# Nanobody edits against a BPM/SPOP BACK domain

The target is a BPM/SPOP BACK domain-containing protein from Cricetidae.

Target sequence: MADAVLAAADKYGLERLKVMCERALCMDLSVENAAHTLFLADLHSAVQLKTQAMDFITARASEVFQTSTWKTVVDSYPHLVNEVCVSLASAQCPFLEPPLKRLKRS

Starting nanobody, numbered sequentially: QVQLQESGGGLVQAGGSLRLSCAASGSTSSIGIYGWYRQAPGKQRELVAVIHYEKARYADSVKGRFTISRDNAKNTVYLQMDSLRPEDTAVYYCNALGRYDIGIQYWGQGTQVTVSS

Predicted structure:
Amino acid sequence: MADAVLAAADKYGLERLKVMCERALCMDLSVENAAHTLFLADLHSAVQLKTQAMDFITARASEVFQTSTWKTVVDSYPHLVNEVCVSLASAQCPFLEPPLKRLKRS
Amino acid sequence: QVQLQESGGGLVQAGGSLRLSCAASGSTSSIGIYGWYRQAPGKQRELVAVIHYEKARYADSVKGRFTISRDNAKNTVYLQMDSLRPEDTAVYYCNALGRYDIGIQYWGQGTQVTVSS
Repeated sequence: MADAVLAAADKYGLERLKVMCERALCMDLSVENAAHTLFLADLHSAVQLKTQAMDFITARASEVFQTSTWKTVVDSYPHLVNEVCVSLASAQCPFLEPPLKRLKRS
Repeated sequence: QVQLQESGGGLVQAGGSLRLSCAASGSTSSIGIYGWYRQAPGKQRELVAVIHYEKARYADSVKGRFTISRDNAKNTVYLQMDSLRPEDTAVYYCNALGRYDIGIQYWGQGTQVTVSS
């Protein structure tokens, strides 16, 4: 239901309805649906939902990356994979820091 | 339980047009997203176009030349391919993704499109 209302709100430029749909979808975020939600948010230019889905994925990356939903994104939508990688690096995880920064820390 | 059958492929001269069809049968109400992919010899399969309700997105290489559309009454998705180039030669696959879970995928068998110069 919320996916159909989001698509209609996008099509007809109904900004307040779009924000309401984004909030409903954000409240329903889970490991199982995060990659799907990211895809829909990107497709429909749902900026607030996309930011929330990205934050959720960044916080729960090890779990989300194991889902079949995420594998679809990896296989078919590489620009979203790149965006998630940038978000992980911005969270200042040492694993994601550029190698030159690590070499200079001493 | 979704079956996808592509049709409309063939041989066409550069600059020509083809219209591919993908008929969906089975539990089609569970499908949210349709797409077209292609795979040229020696290359990886790549996304060509995707549609969710009326919203379509296209690969940069086909923007302005290809149009994805759907006819919900017929459970059929189309790819109108105009201004075809030899580099569009590939096997074209119809794809369907679950309405609430894009991890659920269905694929057609593919249809060959060959564009001669």

All structures and binding changes here are computed predictions, and none has been confirmed by measurement.

## CDR2 and CDR1

With E54D, the nanobody's predicted affinity stays about where it was. E54, in CDR2, packs against the target's K11 and forms a salt bridge with it, and aspartate does both despite being one methylene shorter. Either acid seems able to reach this flexible lysine. The starting design remains the parent sequence.

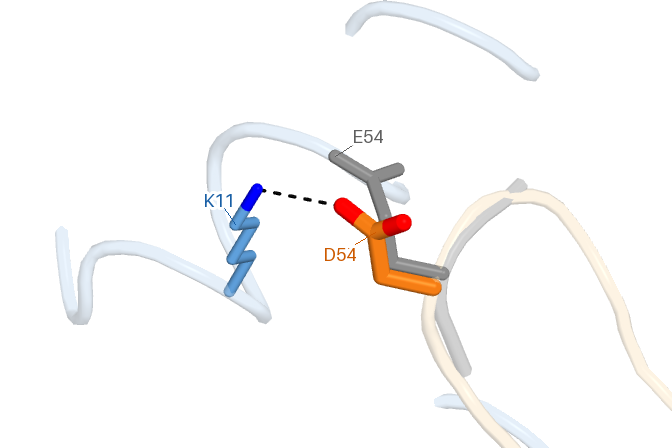
E54D beside the target's K11, with the old side chain in gray, the new one in orange and the target in blue. Each close-up shows one of several predicted models, with close polar atoms joined by dashes; only those that persist from model to model count as bonds in the text.

For H52F+K55I, the predicted interface is far worse than the parent sequence's, with no reliable binding pose. In the parent, H52 rests on the target's L40, L43 and H44 and hydrogen-bonds to H44, while K55 pairs with the target's D10 and lies against L43 and H44. Neither hydrophobic replacement can make those polar interactions, though their separate costs are unknown. Both edits are dropped.

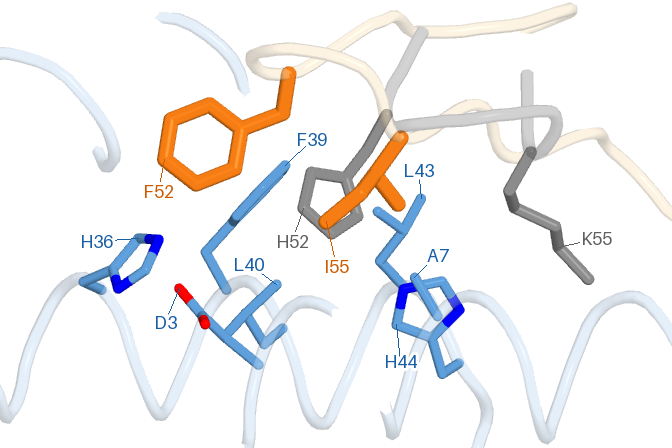
H52F+K55I with target residues including L40, L43 and H44.

Compared with the parent sequence, the binder carrying T28I+E54D shows a gain in predicted affinity. D54 again holds the salt bridge to the target's K11. Since E54D alone is neutral, the gain probably comes from T28I, but the contacts don't explain it: neither threonine nor isoleucine at this CDR1 position steadily touches the target. Both edits enter the parent sequence.

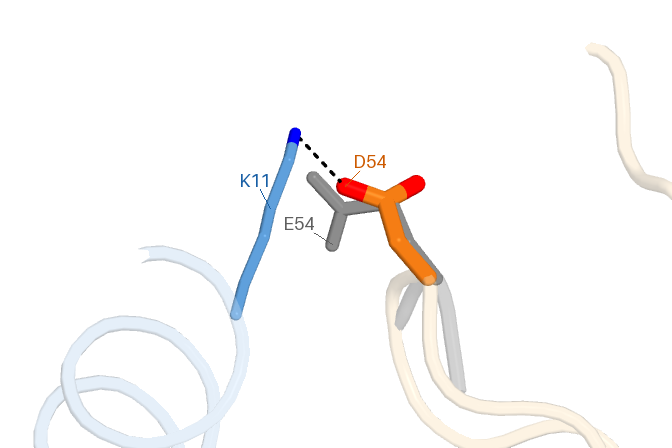
The E54D edit of this mutant, next to the target's K11.

Judged against that new parent, K55R is predicted to bind less well. Arginine keeps the salt bridge to the target's D10 and the packing on L43 and H44, but the binder's nearby Y53 loses its contact with the target's D3. The bulkier guanidinium group may nudge the loop, which would make shape matter here as well as charge. K55 stays.

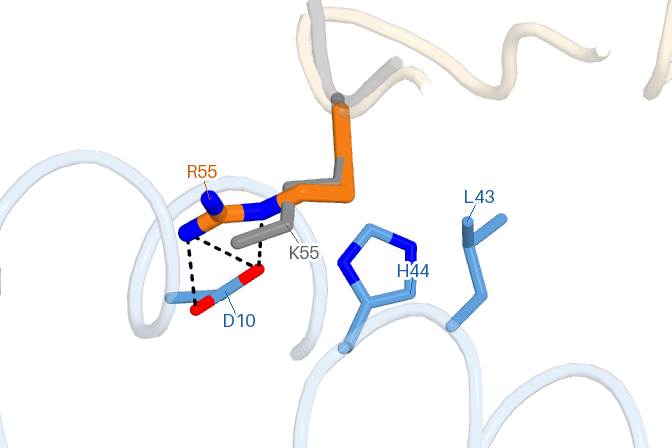
K55R with the target's D10, L43 and H44.

With D54Y+R57M, predicted affinity falls sharply and the complex has no well-defined pose. Tyrosine removes the charge that pairs with the target's K11. Methionine might still pack on the target's L43, but it cannot replace R57's hydrogen bonds to S45 and to the backbone of D42 and L43. Either loss could be responsible, and neither edit is kept.

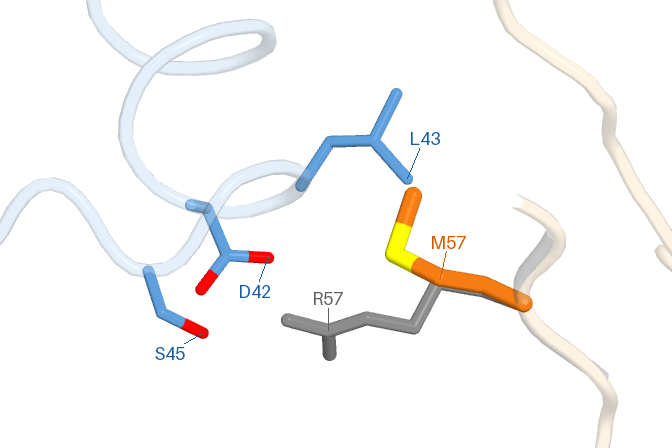
R57M overlaid on the parent's pose, near the target's D42, L43 and S45.

## Ring side chains in CDR2 and CDR3

The modelled interface for Y53G+Y100R is much poorer than the parent sequence's. Y53 in CDR2 covers the target's D3, A4 and A7, whereas glycine only grazes A7. In CDR3, Y100 merely brushes the target's M1, D3 and H36, and arginine brushes only M1. The binder's R99 also stops packing on D3. Leaving the helix's small alanines uncovered is a plausible cause, though Y53G is not tested alone. The pair is discarded.

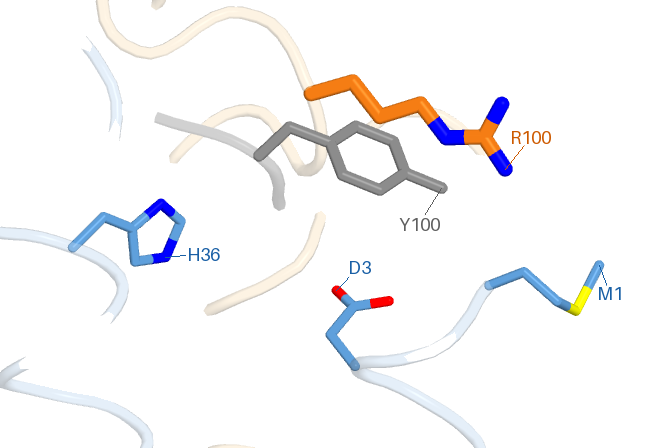
Y100R with the target's M1, D3 and H36.

Relative to the parent sequence, the H52L mutant shows a large loss of predicted affinity and cannot be placed on the target with confidence. Leucine might seem a natural partner for the target's L40 and L43, but it has neither histidine's flat ring nor a way to hydrogen-bond to H44. This single edit suggests that hydrophobicity is not enough here, and H52 stays.

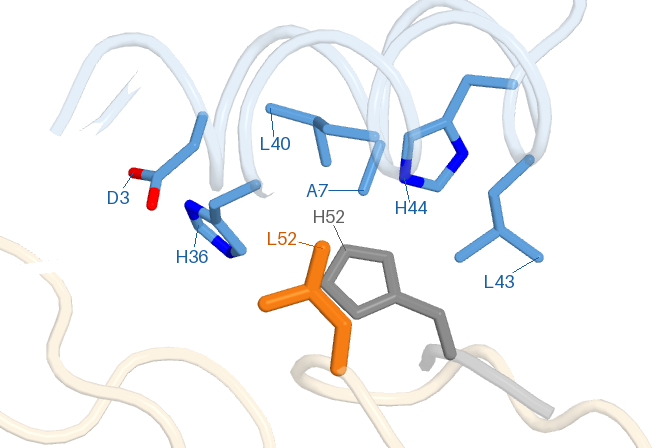
H52L among target residues including L40, L43 and H44.

Set against the same parent, H52I gives greatly diminished predicted binding, again without a dependable pose. Isoleucine also gives up the hydrogen bond to the target's H44, and it branches close to the backbone. Phenylalanine, leucine and isoleucine differ in shape but are all nonpolar, so the likeliest common thread is the loss of a polar ring. H52 is retained.

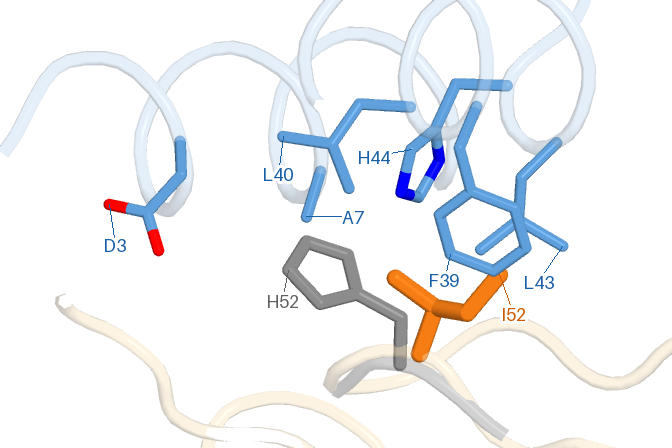
H52I superimposed on the parent's pose, with the target's L40, L43 and H44.

With Y100K, expected affinity is essentially unchanged. Tyrosine's light contacts with the target's M1, D3 and H36 shrink to a light contact with H36, so position 100 looks peripheral. The binder's R99 loses its packing on D3 here too, which suggests that this contact alone is not decisive. With no gain, the edit is not adopted.

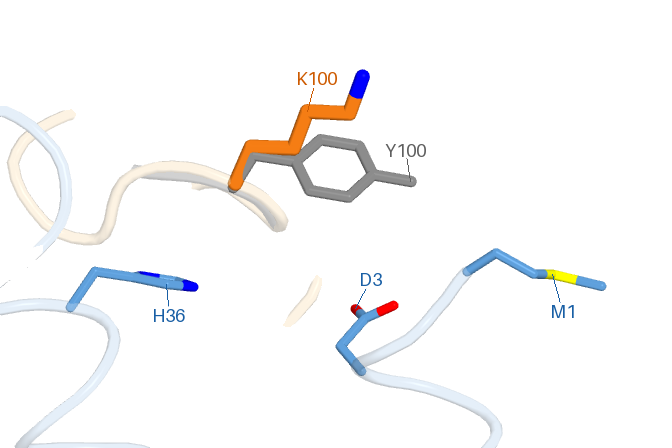
Y100K near the target's M1, D3 and H36.

For V50W+Y53R, the computed interface is far worse than the parent's, and no convincing pose emerges. V50 in CDR2 sits just within reach of the target's F39, L43 and Y77, where tryptophan may be too large. Arginine replaces the ring lying on the target's D3, A4 and A7 with a flexible, charged chain. The two effects cannot be separated, and both edits are left behind.

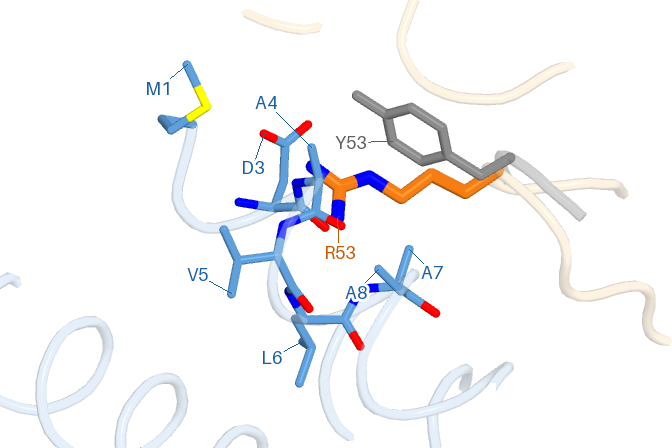
Y53R laid onto the parent's pose, along the target's M1 to A8.

## CDR3 and the target's D3, H36 and T72

In comparison to the parent sequence, the binder carrying L97S gains predicted affinity. L97 in CDR3 packs on the target's T72, while serine makes no lasting contact, and the binder's Q105 loses its hydrogen bond to T72 as well. These losses don't account for an improvement. Perhaps a small polar residue lets the loop settle more comfortably, but that is a guess. L97S joins T28I and E54D in the parent sequence.

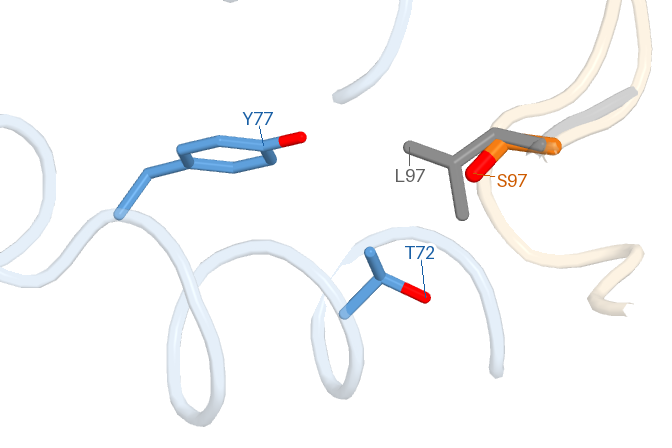
L97S with the target's T72 and Y77.

Judged against this updated parent, R99V weakens predicted binding severely. Valine keeps the backbone hydrogen bond to the target's H36 but loses both the packing and the salt bridge with D3. CDR2 is affected too: the binder's H52 stops packing on H44, and its R57 trades the target's L43 for H79. The pairing with D3 may therefore help seat the whole nanobody. R99 stays.

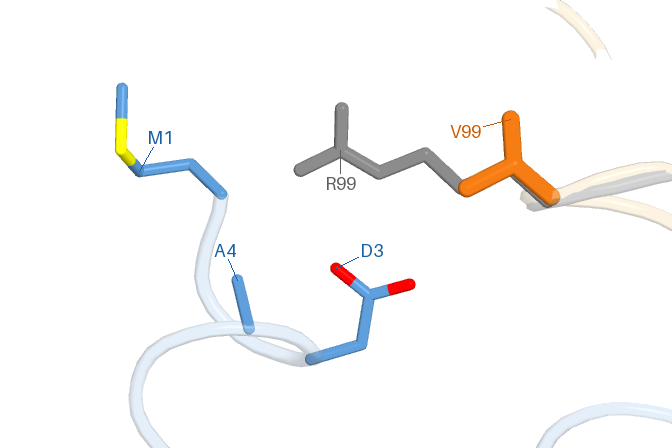
R99V beside the target's M1, D3 and A4.

With G98A+Y100R, predicted affinity holds roughly steady. Both new CDR3 side chains only skim the target's H36, much as the old residues did, and packing on the target's T69 passes from the binder's I102 to D101. Arginine being tolerated at 100 here points to Y53G as the main problem in the earlier Y53G+Y100R mutant. The parent sequence is unchanged.

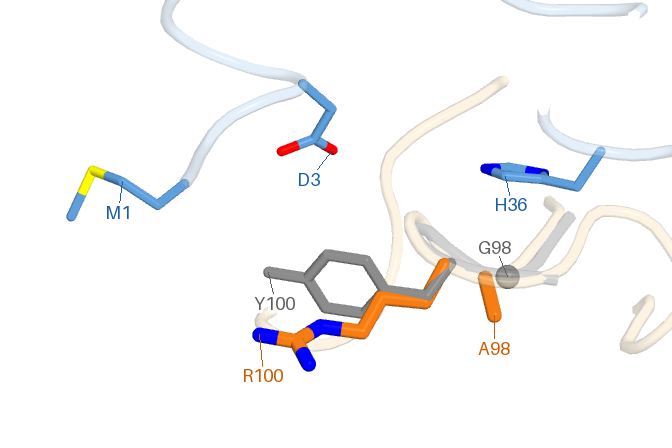
G98A+Y100R with the target's M1, D3 and H36.

The predicted interface for Y53W+I102L is worse than that of the parent sequence. Tryptophan still covers the target's A4 and A7. Leucine, like isoleucine, packs on the target's H36, F39, T69 and T72 and keeps the backbone hydrogen bonds to H36 and T72. Unchanged contacts leave the decline unexplained, although a larger ring or a shifted branch could fit less snugly. Neither edit is kept.

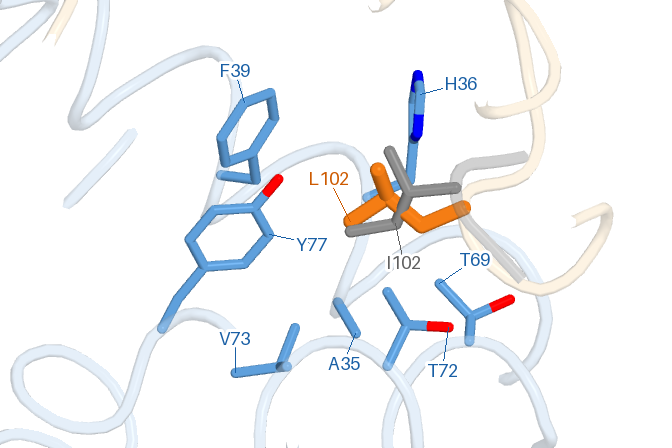
I102L among target residues including H36, F39, T69 and T72.

## Where CDR2 and CDR3 meet the target's helices

Compared with the parent sequence, the R57D+Y100F mutant loses a great deal of predicted affinity and has no trustworthy pose. R57 hydrogen-bonds to the backbone of the target's D42 and packs on L43. Aspartate is shorter, cannot donate that bond and brings a negative charge toward D42. Position 100 has tolerated larger chemical changes than losing a hydroxyl, so R57D is the likelier cause, though it is not isolated. Both are dropped.

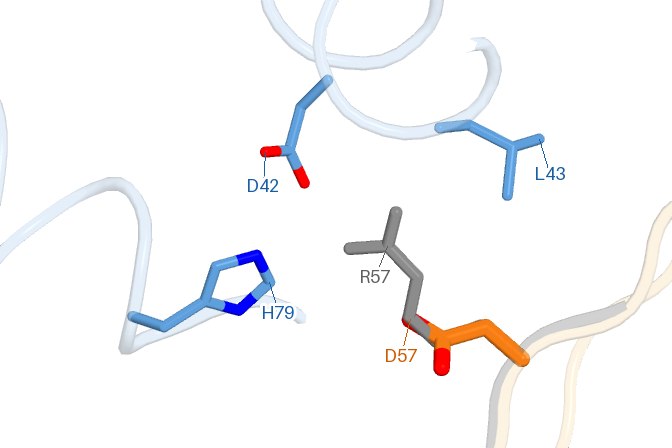
R57D overlaid on the parent's pose, with the target's D42, L43 and H79.

Against the same parent, Y53R+G98N is predicted to bind far more weakly. Arginine still lies on the target's A4 and A7, asparagine touches H36 as lightly as glycine did, and the binder's R99 loses its packing on D3. These small changes hardly explain so large a drop. Arginine may cover alanines less well than a ring does, or asparagine may strain CDR3. The parent keeps Y53 and G98.

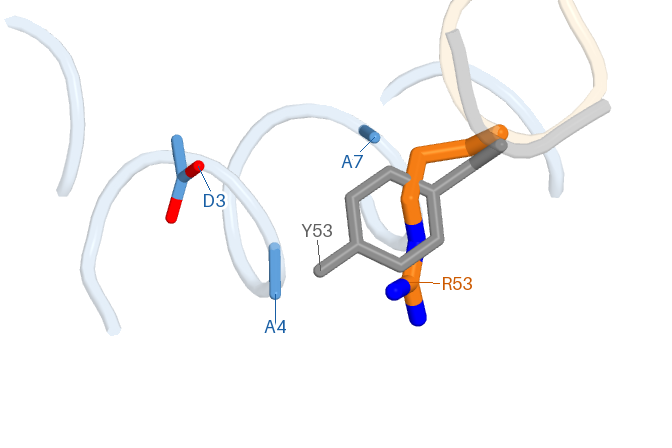
Y53R with the target's D3, A4 and A7.

With G103N, predicted affinity drops steeply. G103 in CDR3 lies close to the target's S68, T69 and T72, and asparagine adds packing on S68. Elsewhere, however, the binder's framework Y37 stops packing on the target's S76, and its R57 leaves D42 and L43 for H79. A side chain here seems to shift the nanobody on its site, so the glycine stays.

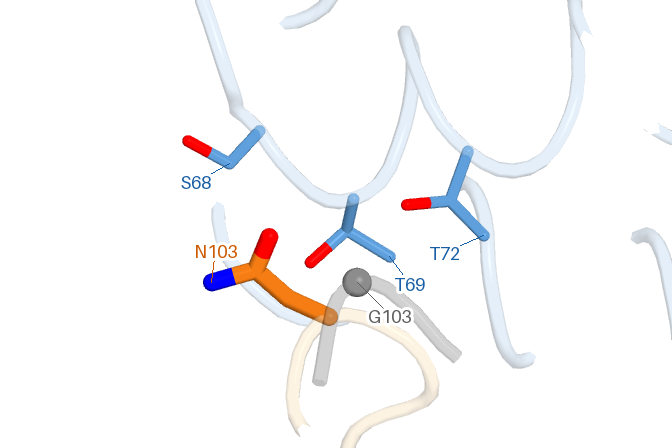
G103N next to the target's S68, T69 and T72.

For R99K+I102K, the modelled interface is far poorer than the parent sequence's, with no settled pose. Lysine at 99 keeps a positive charge for the target's D3 but lacks arginine's forked hydrogen-bonding group. Lysine at 102 puts a charge where isoleucine nestles among the target's H36, F39, T69 and T72. Burying that charge is probably costly, though either edit may contribute. Neither is carried forward.

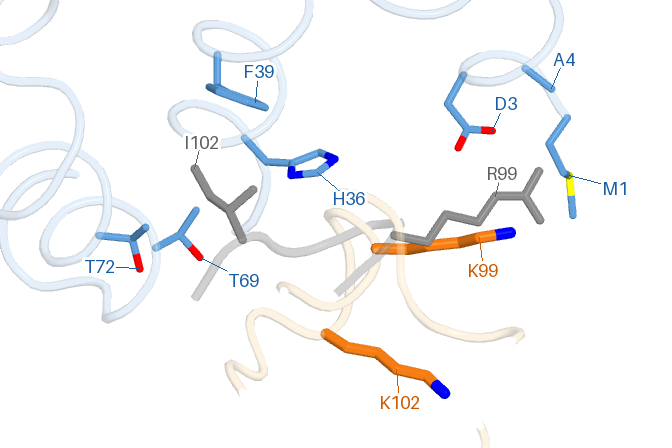
R99K+I102K placed on the parent's pose, with target residues including D3, H36, F39, T69 and T72.

## The interface as a whole

The best design carries T28I+E54D+L97S. It is predicted to bind far better than the starting nanobody, with a confidently modelled interface.

Final sequence: QVQLQESGGGLVQAGGSLRLSCAASGSISSIGIYGWYRQAPGKQRELVAVIHYDKARYADSVKGRFTISRDNAKNTVYLQMDSLRPEDTAVYYCNASGRYDIGIQYWGQGTQVTVSS

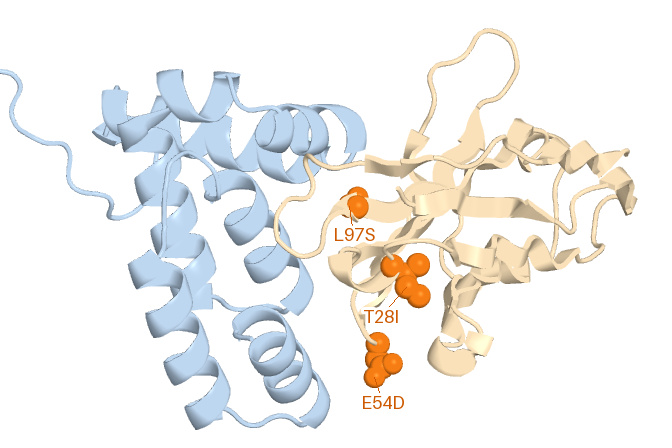
The final complex, with the target in pale blue, the binder in pale orange and the changed side chains as orange spheres.

The predictions favor preserving CDR2's chemistry: histidine at 52 for the target's L40, L43 and H44, tyrosine at 53 over A4 and A7, either acid at 54 for K11, lysine at 55 for D10, and arginine at 57 for the D42 backbone and L43. In CDR3 they favor arginine at 99 for the target's D3, isoleucine at 102 against H36, F39, T69 and T72, and glycine at 103. The preferences at 53, 57 and 102 rest on paired edits and are less certain.

The binder's I33, Y37, L47 and D101 contact the target's F39, S76, Y77 and T69, respectively, but were never varied. Position 100 is comparatively forgiving, and the predicted gains come with isoleucine at 28 and serine at 97, neither of which steadily touches the target. The models argue against nonpolar replacements for H52, removing R99's charge and adding bulk at 55 or 103, and more tentatively against an acid at 57 or a charge at 102.